Target, a transporter from Bacillota (possibly a single domain): MGFIPQQGPTSPPPSYVPQMSPYAVDLGTISGCLDQYTFIWLNNGDSFWFYLTFVGRTSILGYRFFGGRWNPYTVNLREIISFSCY

Starting nanobody, numbered sequentially along its chain: QVQLQESGGGLVQPGGSLRLSCAASGDVSSILLMGWYRQSPGKQRELVATISDDGLTYHVYSVKGRFTISRENAKNAWYLQMNSLKPEDTGVYYCHANLEGFRRSWGQGTQVTVSS

Predicted complex (target, then binder):
Amino acid sequence: MGFIPQQGPTSPPPSYVPQMSPYAVDLGTISGCLDQYTFIWLNNGDSFWFYLTFVGRTSILGYRFFGGRWNPYTVNLREIISFSCY
Amino acid sequence: QVQLQESGGGLVQPGGSLRLSCAASGDVSSILLMGWYRQSPGKQRELVATISDDGLTYHVYSVKGRFTISRENAKNAWYLQMNSLKPEDTGVYYCHANLEGFRRSWGQGTQVTVSS
């Protein structure tokens, strides 16, 4: 049983919206974004600021910023086309 | 382990068409997202299109409307139909799989050359 992160971020994400790199991104490196602001691009066209707290086998857990606050959120690996940590 | 093998590359004139194929073997049930990437001389591999295991497709802006990614479940095969080809589409095209457990696999690549 792994350690579960205790809380979401206390500050809003960066105010800018990143541009998706045209180059390949190795999703296997996403654990390097643990406990960081992470911008995520999905295969349905959605993109958003995320705070990554857990990397599972087929999904990541954390918080998605919307409605002026961080909301608990799960992203399935099948949906992720790119990410960038900050 | 998943092994990927591309085919279908070649030389074609501007405006022409090609269909690339990617055949997968091994633990293919672990594939969550398949993609086509391309590498032009002097550049890094760049995303072209993806298709998830539930069929949702994504195409980058530069190929949208010209290229179509698709899957044939019965053959464990994926395709990239490339229409209205331009010289800037020239490069080595790679099939790529994102697998369960954040693992990945790359094919060996197939050359596409668009030249008059």

The site combined a hydrophobic patch (target Leu27, Ile30, Val55, Ile60 and Leu77) with charged residues and a loop at Pro22–Ala24. The nanobody's CDR3 placed Phe102 on the patch, while its CDR1 and CDR2 reached target Asn43, Thr58, Arg78 and Ile81. Binder Asp53, Glu100 and Arg104 formed salt bridges with target Arg78, Arg57 and Asp26, respectively. The framework lay along the loop, held by backbone hydrogen bonds from binder Arg45 and Leu47.

All structures and effects on binding described here are computed estimates, untested by experiment. Each design made two replacements in the running best, initially the starting nanobody, and was compared with it.

## Design 1

Leu32Asn/Tyr58Phe ranked far lower and was set aside. Leu32, in CDR1, had packed against target Thr58, Leu77 and Arg78, and Tyr58, in CDR2, against target Asn43 and Ile81. No reliable pose emerged, so the new contacts were unknown. Making position 32 polar may have spoiled its packing, although the lost tyrosine hydroxyl could also have mattered.

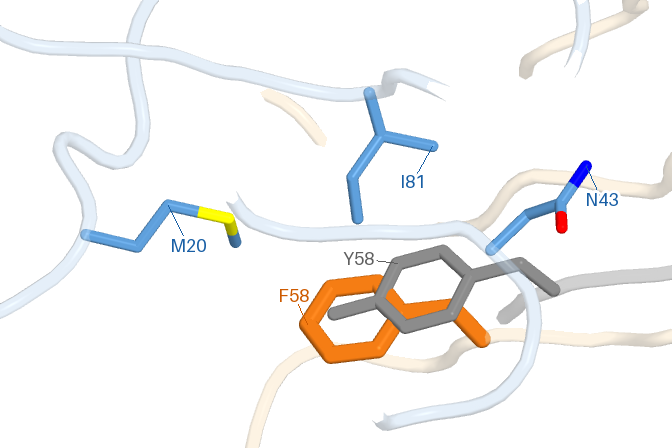
Tyr58Phe near target Met20, Asn43 and Ile81, with the old side chain gray, the new one orange and target residues blue. The close-ups each come from a single predicted structure, whose polar contacts are dashed; only those that persist from model to model count as bonds in the text.

## Design 2

With Thr50Val/Arg104Ser, the modelled interface deteriorated sharply, leaving no dependable pose. Thr50, in CDR2, had only grazed target Asn43 and Ile81, and valine kept its shape without the hydroxyl. Serine could not reproduce the salt bridge from CDR3 Arg104 to target Asp26, but that loss alone was not shown to be responsible.

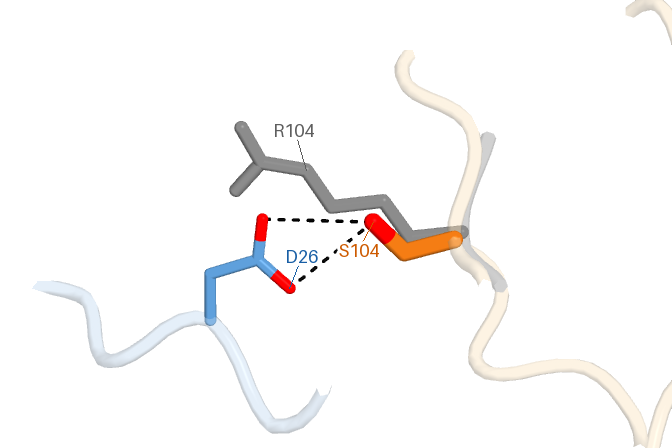
Arg104Ser beside target Asp26.

## Design 3

Leu32Tyr/Gly101Ser was predicted to be severely damaging, and its placement was uncertain. Tyrosine introduced a large ring where leucine had fitted against target Thr58, Leu77 and Arg78, possibly crowding them. Gly101, in CDR3, had hydrogen-bonded to target Arg57 backbone to backbone, an interaction that serine could in principle retain.

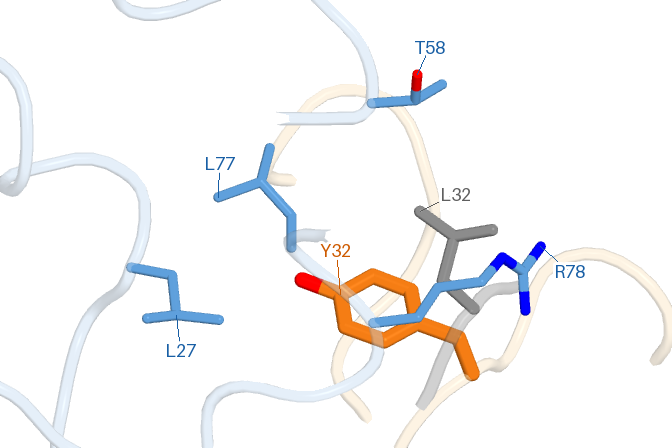
Leu32Tyr among target Leu27, Thr58, Leu77 and Arg78.

## Design 4

Leu56Ser/Asn98Ala was much less likely to bind, by the model, which found no convincing pose. Both side chains became smaller. Leu56, in CDR2, had packed on target Asn43 and Asn44, whereas Asn98, in CDR3, had merely brushed target Leu27. Losing the leucine's packing surface was a plausible cost.

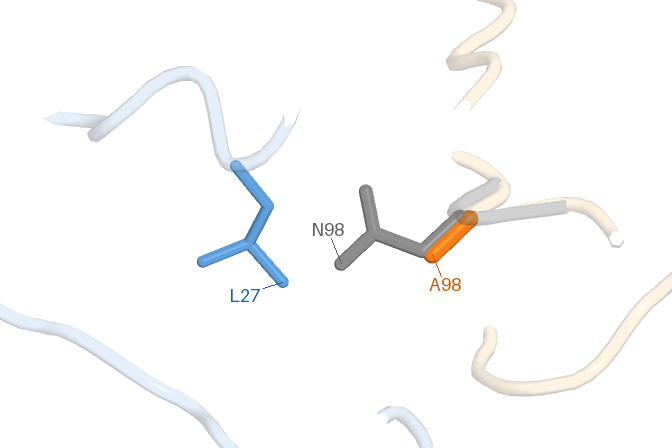
Asn98Ala near target Leu27, with the variant overlaid on the earlier design's pose.

## Design 5

Leu33Phe/Asp53Arg ranked far below the running best and could not be placed reliably. Asp53, in CDR2, had paired with target Arg78, so the charge reversal probably turned attraction into repulsion. Phenylalanine also added bulk in CDR1, where Leu33 had lightly touched target Asn43, Arg78, Ile80 and Ile81.

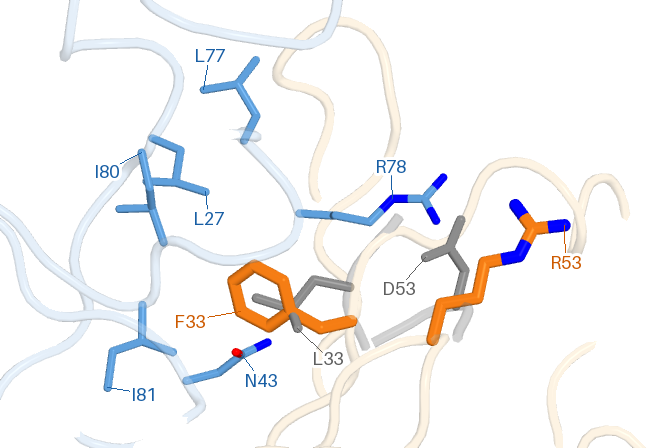
Leu33Phe/Asp53Arg with target Asn43, Leu77, Arg78, Ile80 and Ile81.

## Design 6

The CDR3 pair Leu99Phe/Phe102Pro caused a steep deterioration of the modelled interface, and the pose became uncertain. Phe102 had covered the target's hydrophobic patch, while Leu99 had scarcely reached target Leu77. Proline, short and restrictive to the backbone, probably could not fill the patch, although the added bulk at 99 may have contributed.

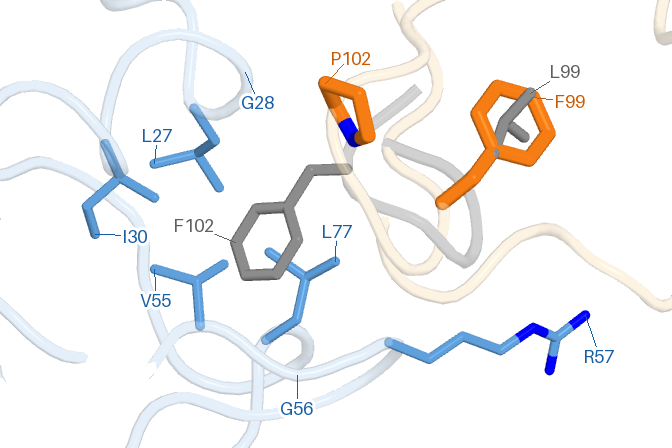
Phe102Pro/Leu99Phe near target Leu27, Ile30, Val55 and Leu77, superimposed on the earlier design's pose.

## Design 7

For Leu33Phe/Asn98Tyr, the prediction was severe damage, with no trustworthy pose. Both original residues had made marginal contacts, Leu33 around target Arg78 and Ile80, and Asn98 with target Leu27. A light contact does not guarantee spare room, and the two rings may have crowded the interface or distorted the binder's loops.

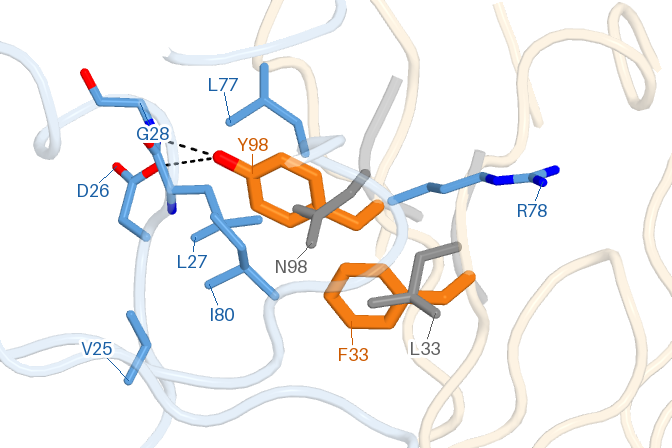
Asn98Tyr/Leu33Phe with target Asp26, Leu27, Leu77, Arg78 and Ile80.

## Design 8

Ser52Pro/Tyr58Arg, both in CDR2, ranked far lower and yielded no reliable complex. Ser52 had lain at the edge of contact with target Asn43 and Arg78, and proline may have strained its loop. Arginine substituted a flexible, charged chain for the ring on target Asn43 and Ile81, probably a poor match for the isoleucine.

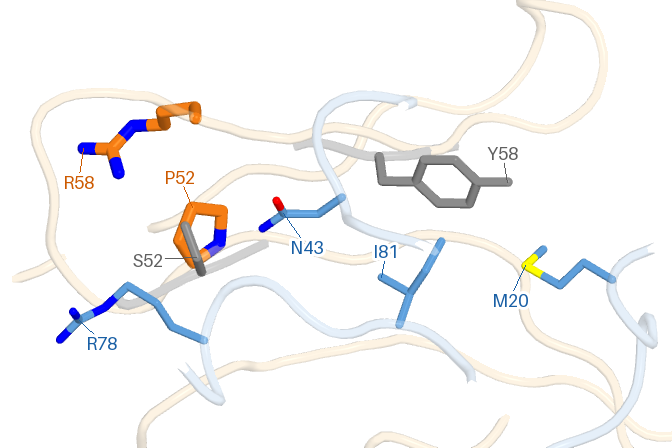
Tyr58Arg/Ser52Pro near target Asn43, Arg78 and Ile81, overlaid on the earlier design's pose.

## Design 9

By the model, Leu56Ser/Arg103Gly was far less likely to bind, and no pose was convincing. Serine again shortened the side chain that had packed on target Asn43 and Asn44, reinforcing suspicion of that replacement. Arg103 had no consistent target contact, but glycine there could have loosened CDR3.

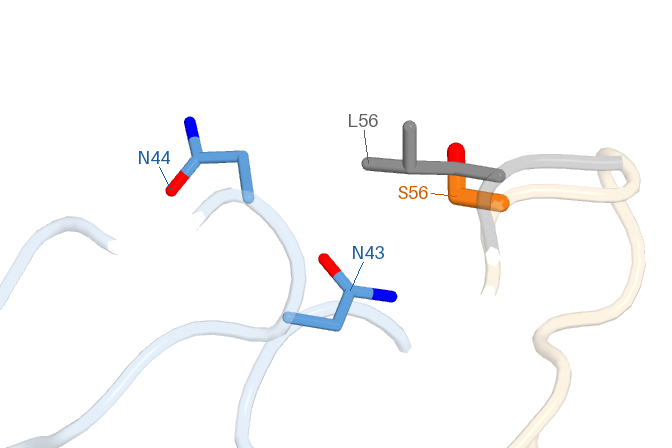
Leu56Ser beside target Asn43 and Asn44.

## Design 10

Ser52Met/Asn98Ser made the modelled interface much worse and left the pose unresolved. Ser52 had been only loosely in touch with target Asn43 and Arg78, and Asn98 with target Leu27. These faint contacts did not explain so large an effect. The starting nanobody remained the running best.

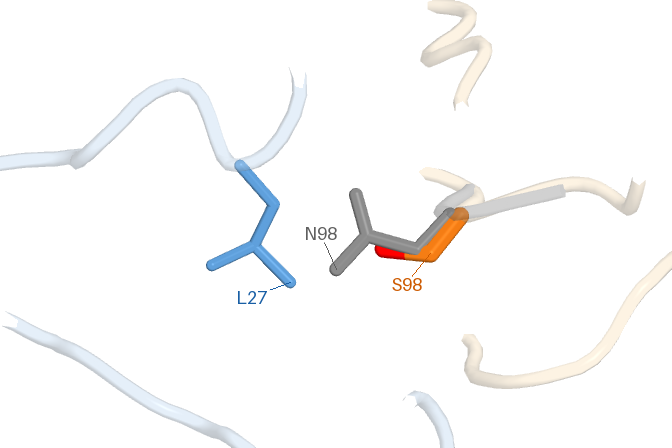
Asn98Ser near target Leu27, superimposed on the earlier design's pose.

## Design 11

Gly101Ser/Arg104His ranked higher and became the running best. Ser101 kept the backbone hydrogen bond to target Arg57, while His104 exchanged arginine's packing and salt bridge with target Asp26 for a hydrogen bond. Elsewhere, binder Asn98 now packed on target Leu27, and binder Glu46 lost its contact with target Pro22.

Serine is less flexible than glycine and may have steadied CDR3, but neither replacement could be credited alone. The result did show that the Asp26 salt bridge was dispensable, and it pointed to Leu32Tyr as the likelier problem in design 3.

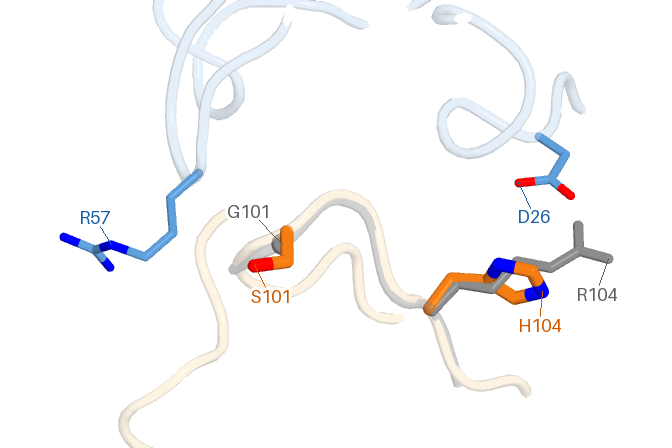
Arg104His/Gly101Ser with target Asp26 and Arg57.

## Design 12

Leu32Tyr/Leu56Ser ranked far beneath the new running best, without a dependable pose. One leucine had packed on target Thr58, Leu77 and Arg78, the other on target Asn43 and Asn44. Both replacements had appeared in low-ranking designs before, consistent with too much bulk at 32, too little at 56, or both.

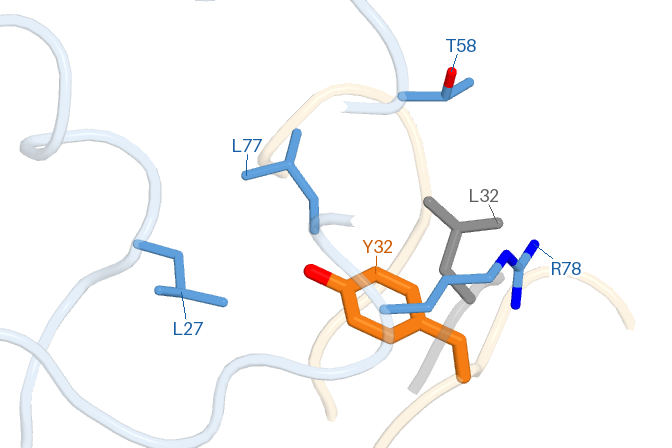
Leu32Tyr near target Leu27, Thr58, Leu77 and Arg78.

## Design 13

Tyr58Ile/His104Lys was predicted to be highly damaging, and its contacts could not be established. Isoleucine remained hydrophobic but lacked the flat ring and hydroxyl of the tyrosine that had rested on target Asn43 and Ile81. Lysine offered target Asp26 a positive charge in place of histidine's hydrogen bond, yet this apparent complementarity did not rescue the pair.

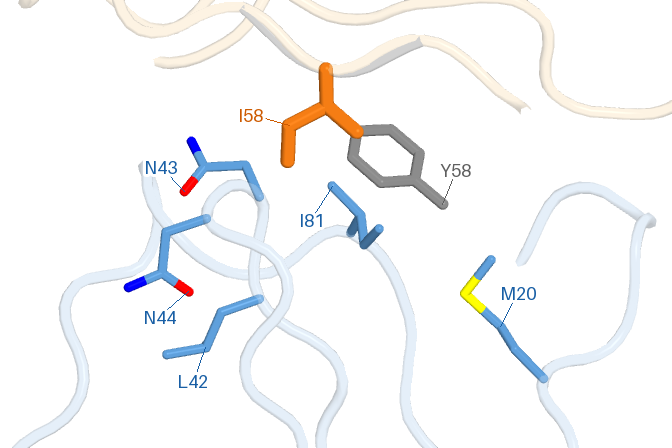
Tyr58Ile near target Met20, Asn43 and Ile81, overlaid on the earlier design's pose.

## Design 14

With Asn98Met/Ser101Gly, the modelled interface deteriorated greatly and no reliable pose remained. Asn98 had been packing on target Leu27, and the longer methionine may not have fitted. Glycine had supported the backbone bond to target Arg57 in the starting nanobody, which made position 98 the stronger suspect, although renewed loop flexibility could have contributed.

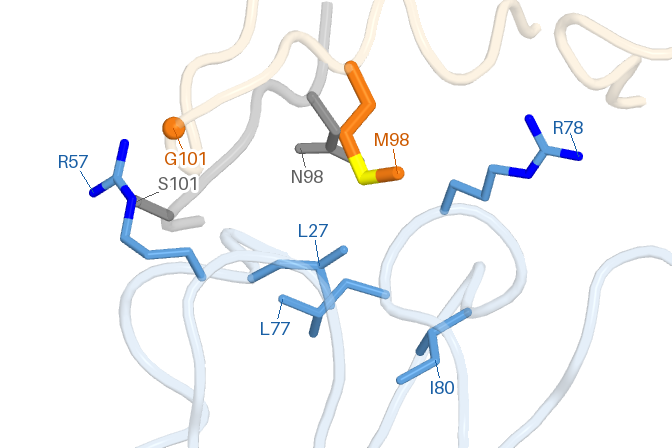
Asn98Met/Ser101Gly with target Leu27, Arg57 and Leu77.

## Design 15

Tyr58Gln/Ser101Arg was much less likely to bind, according to the model, and its orientation was uncertain. Glutamine removed the aromatic surface facing target Asn43 and Ile81. Arginine put a long, positive side chain where Ser101 had bonded to the backbone of target Arg57, possibly causing crowding or repulsion.

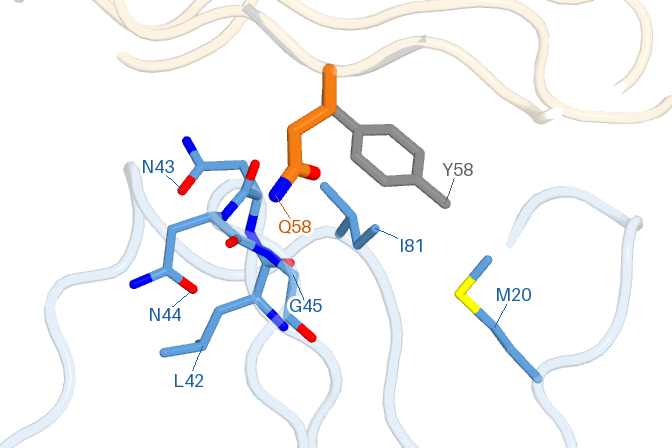
Tyr58Gln near target Asn43, Asn44 and Ile81, superimposed on the earlier design's pose.

## Design 16

Asp53Gly/His104Tyr ranked far lower, with no credible pose. Glycine eliminated the carboxylate that had paired with target Arg78, and tyrosine enlarged the residue hydrogen-bonded to target Asp26. Together with design 5, this suggested that the acid at 53 mattered, although neither design tested it alone.

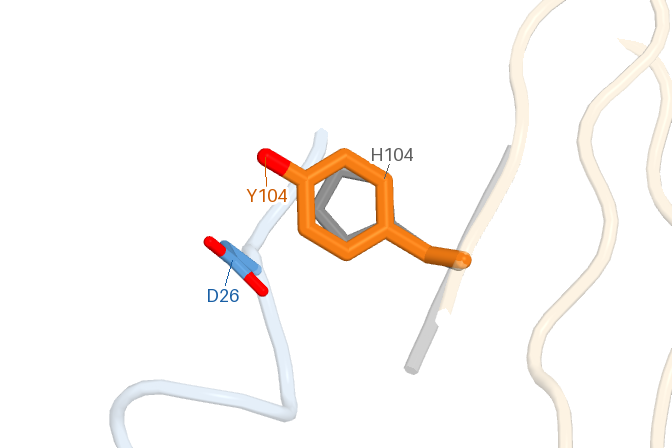
His104Tyr beside target Asp26, overlaid on the earlier design's pose.

## Design 17

Leu56Ile/Phe102Leu improved the modelled interface and was carried forward as the running best. Ile56 still packed on target Asn43 but no longer on Asn44. Leu102 retained phenylalanine's contacts with target Leu27, Ile30, Val55 and Leu77, losing Ile60 and gaining Gly28. Binder Asp53 added packing against target Arg78, while binder His104 lost its hydrogen bond to target Asp26.

The hydrophobic patch therefore did not require an aromatic ring. The smaller leucine may have seated more comfortably, but the gain could also have come from Ile56.

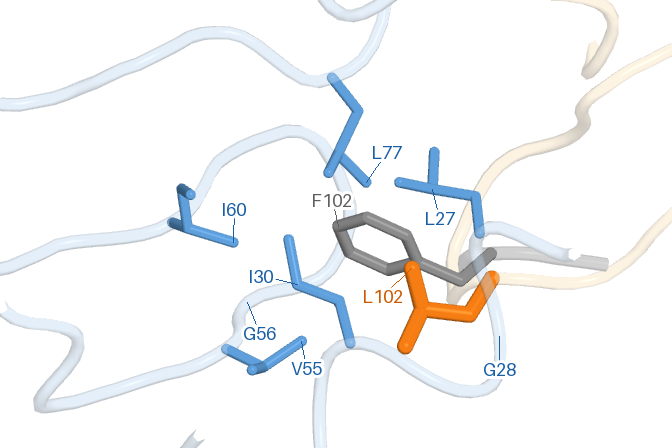
Phe102Leu among target Leu27, Gly28, Ile30, Val55, Ile60 and Leu77.

## Design 18

The model predicted Leu32Ser/Ser101Leu to be severely damaging and could not settle on a pose. Serine offered little surface to replace leucine's packing on target Thr58, Leu77 and Arg78. At 101, where the contact with target Arg57 had been through the backbone, a bulky leucine may have been an obstruction.

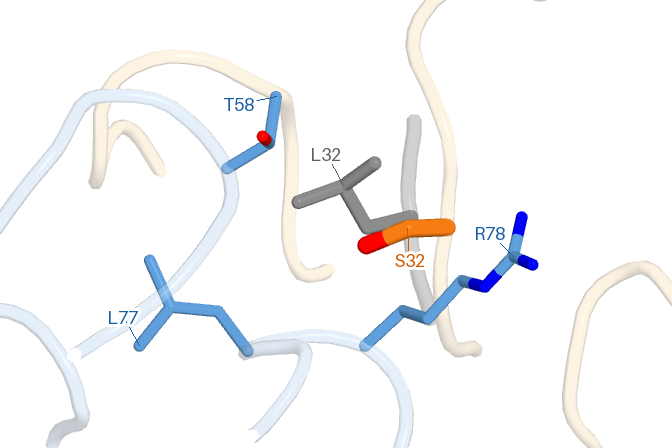
Leu32Ser near target Thr58, Leu77 and Arg78.

## Design 19

Leu32Ala/Leu102Met ranked far below the running best, and its pose was unreliable. Methionine kept position 102 hydrophobic but was more flexible than the leucine on the target patch around Leu27 and Val55. Alanine probably left a gap against target Thr58, Leu77 and Arg78. Because every design that changed Leu32 had fared badly, methionine could not be judged separately.

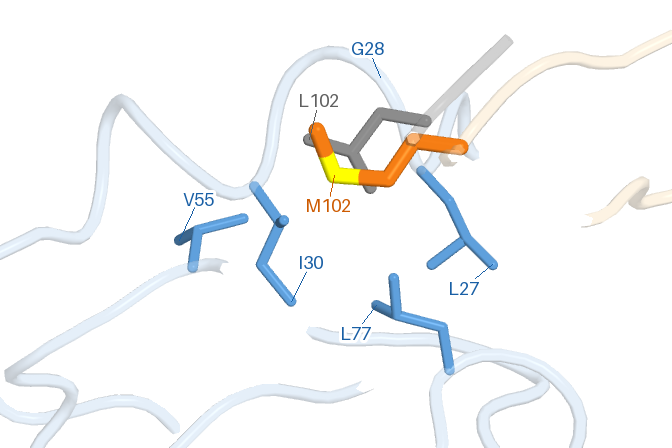
Leu102Met among target Leu27, Gly28, Ile30, Val55 and Leu77.

## The resulting nanobody

Design 17 was the best overall, with the sequence: QVQLQESGGGLVQPGGSLRLSCAASGDVSSILLMGWYRQSPGKQRELVATISDDGITYHVYSVKGRFTISRENAKNAWYLQMNSLKPEDTGVYYCHANLESLRHSWGQGTQVTVSS

It carried Leu56Ile/Gly101Ser/Phe102Leu/Arg104His, ranked far higher than the starting nanobody and had a confidently predicted interface.

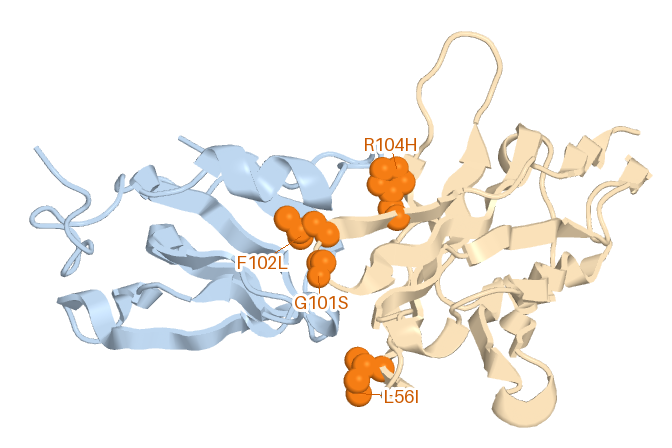
The whole final complex, with the target pale blue, the binder pale orange and side chains that differ from the start as orange spheres.

## What the target wants from a binder

The predictions favored medium-sized aliphatic side chains at the main packing positions: Leu102 on the target's hydrophobic patch, Leu32 against target Thr58, Leu77 and Arg78, and Ile56 against target Asn43. Binder Tyr58 was best kept on target Asn43 and Ile81, and binder Asn98 on target Leu27.

The best model paired the target's Arg78 and Arg57 with acids, binder Asp53 and Glu100, and used a small residue, Ser101, for the backbone bond to Arg57. It kept histidine at 104, with no bond to target Asp26. Framework residues 37, 44–47 and 106 held the target's Pro22–Ala24 loop, although they and Glu100 were never varied.

The predictions argued against changing Leu32 or Tyr58, removing the acid at 53, shortening 56 to serine, adding bulk at 33, 98 or 101, and placing proline at 52 or 102. Because replacements always came in pairs, these preferences remained inferences, best supported where the same position recurred in several designs.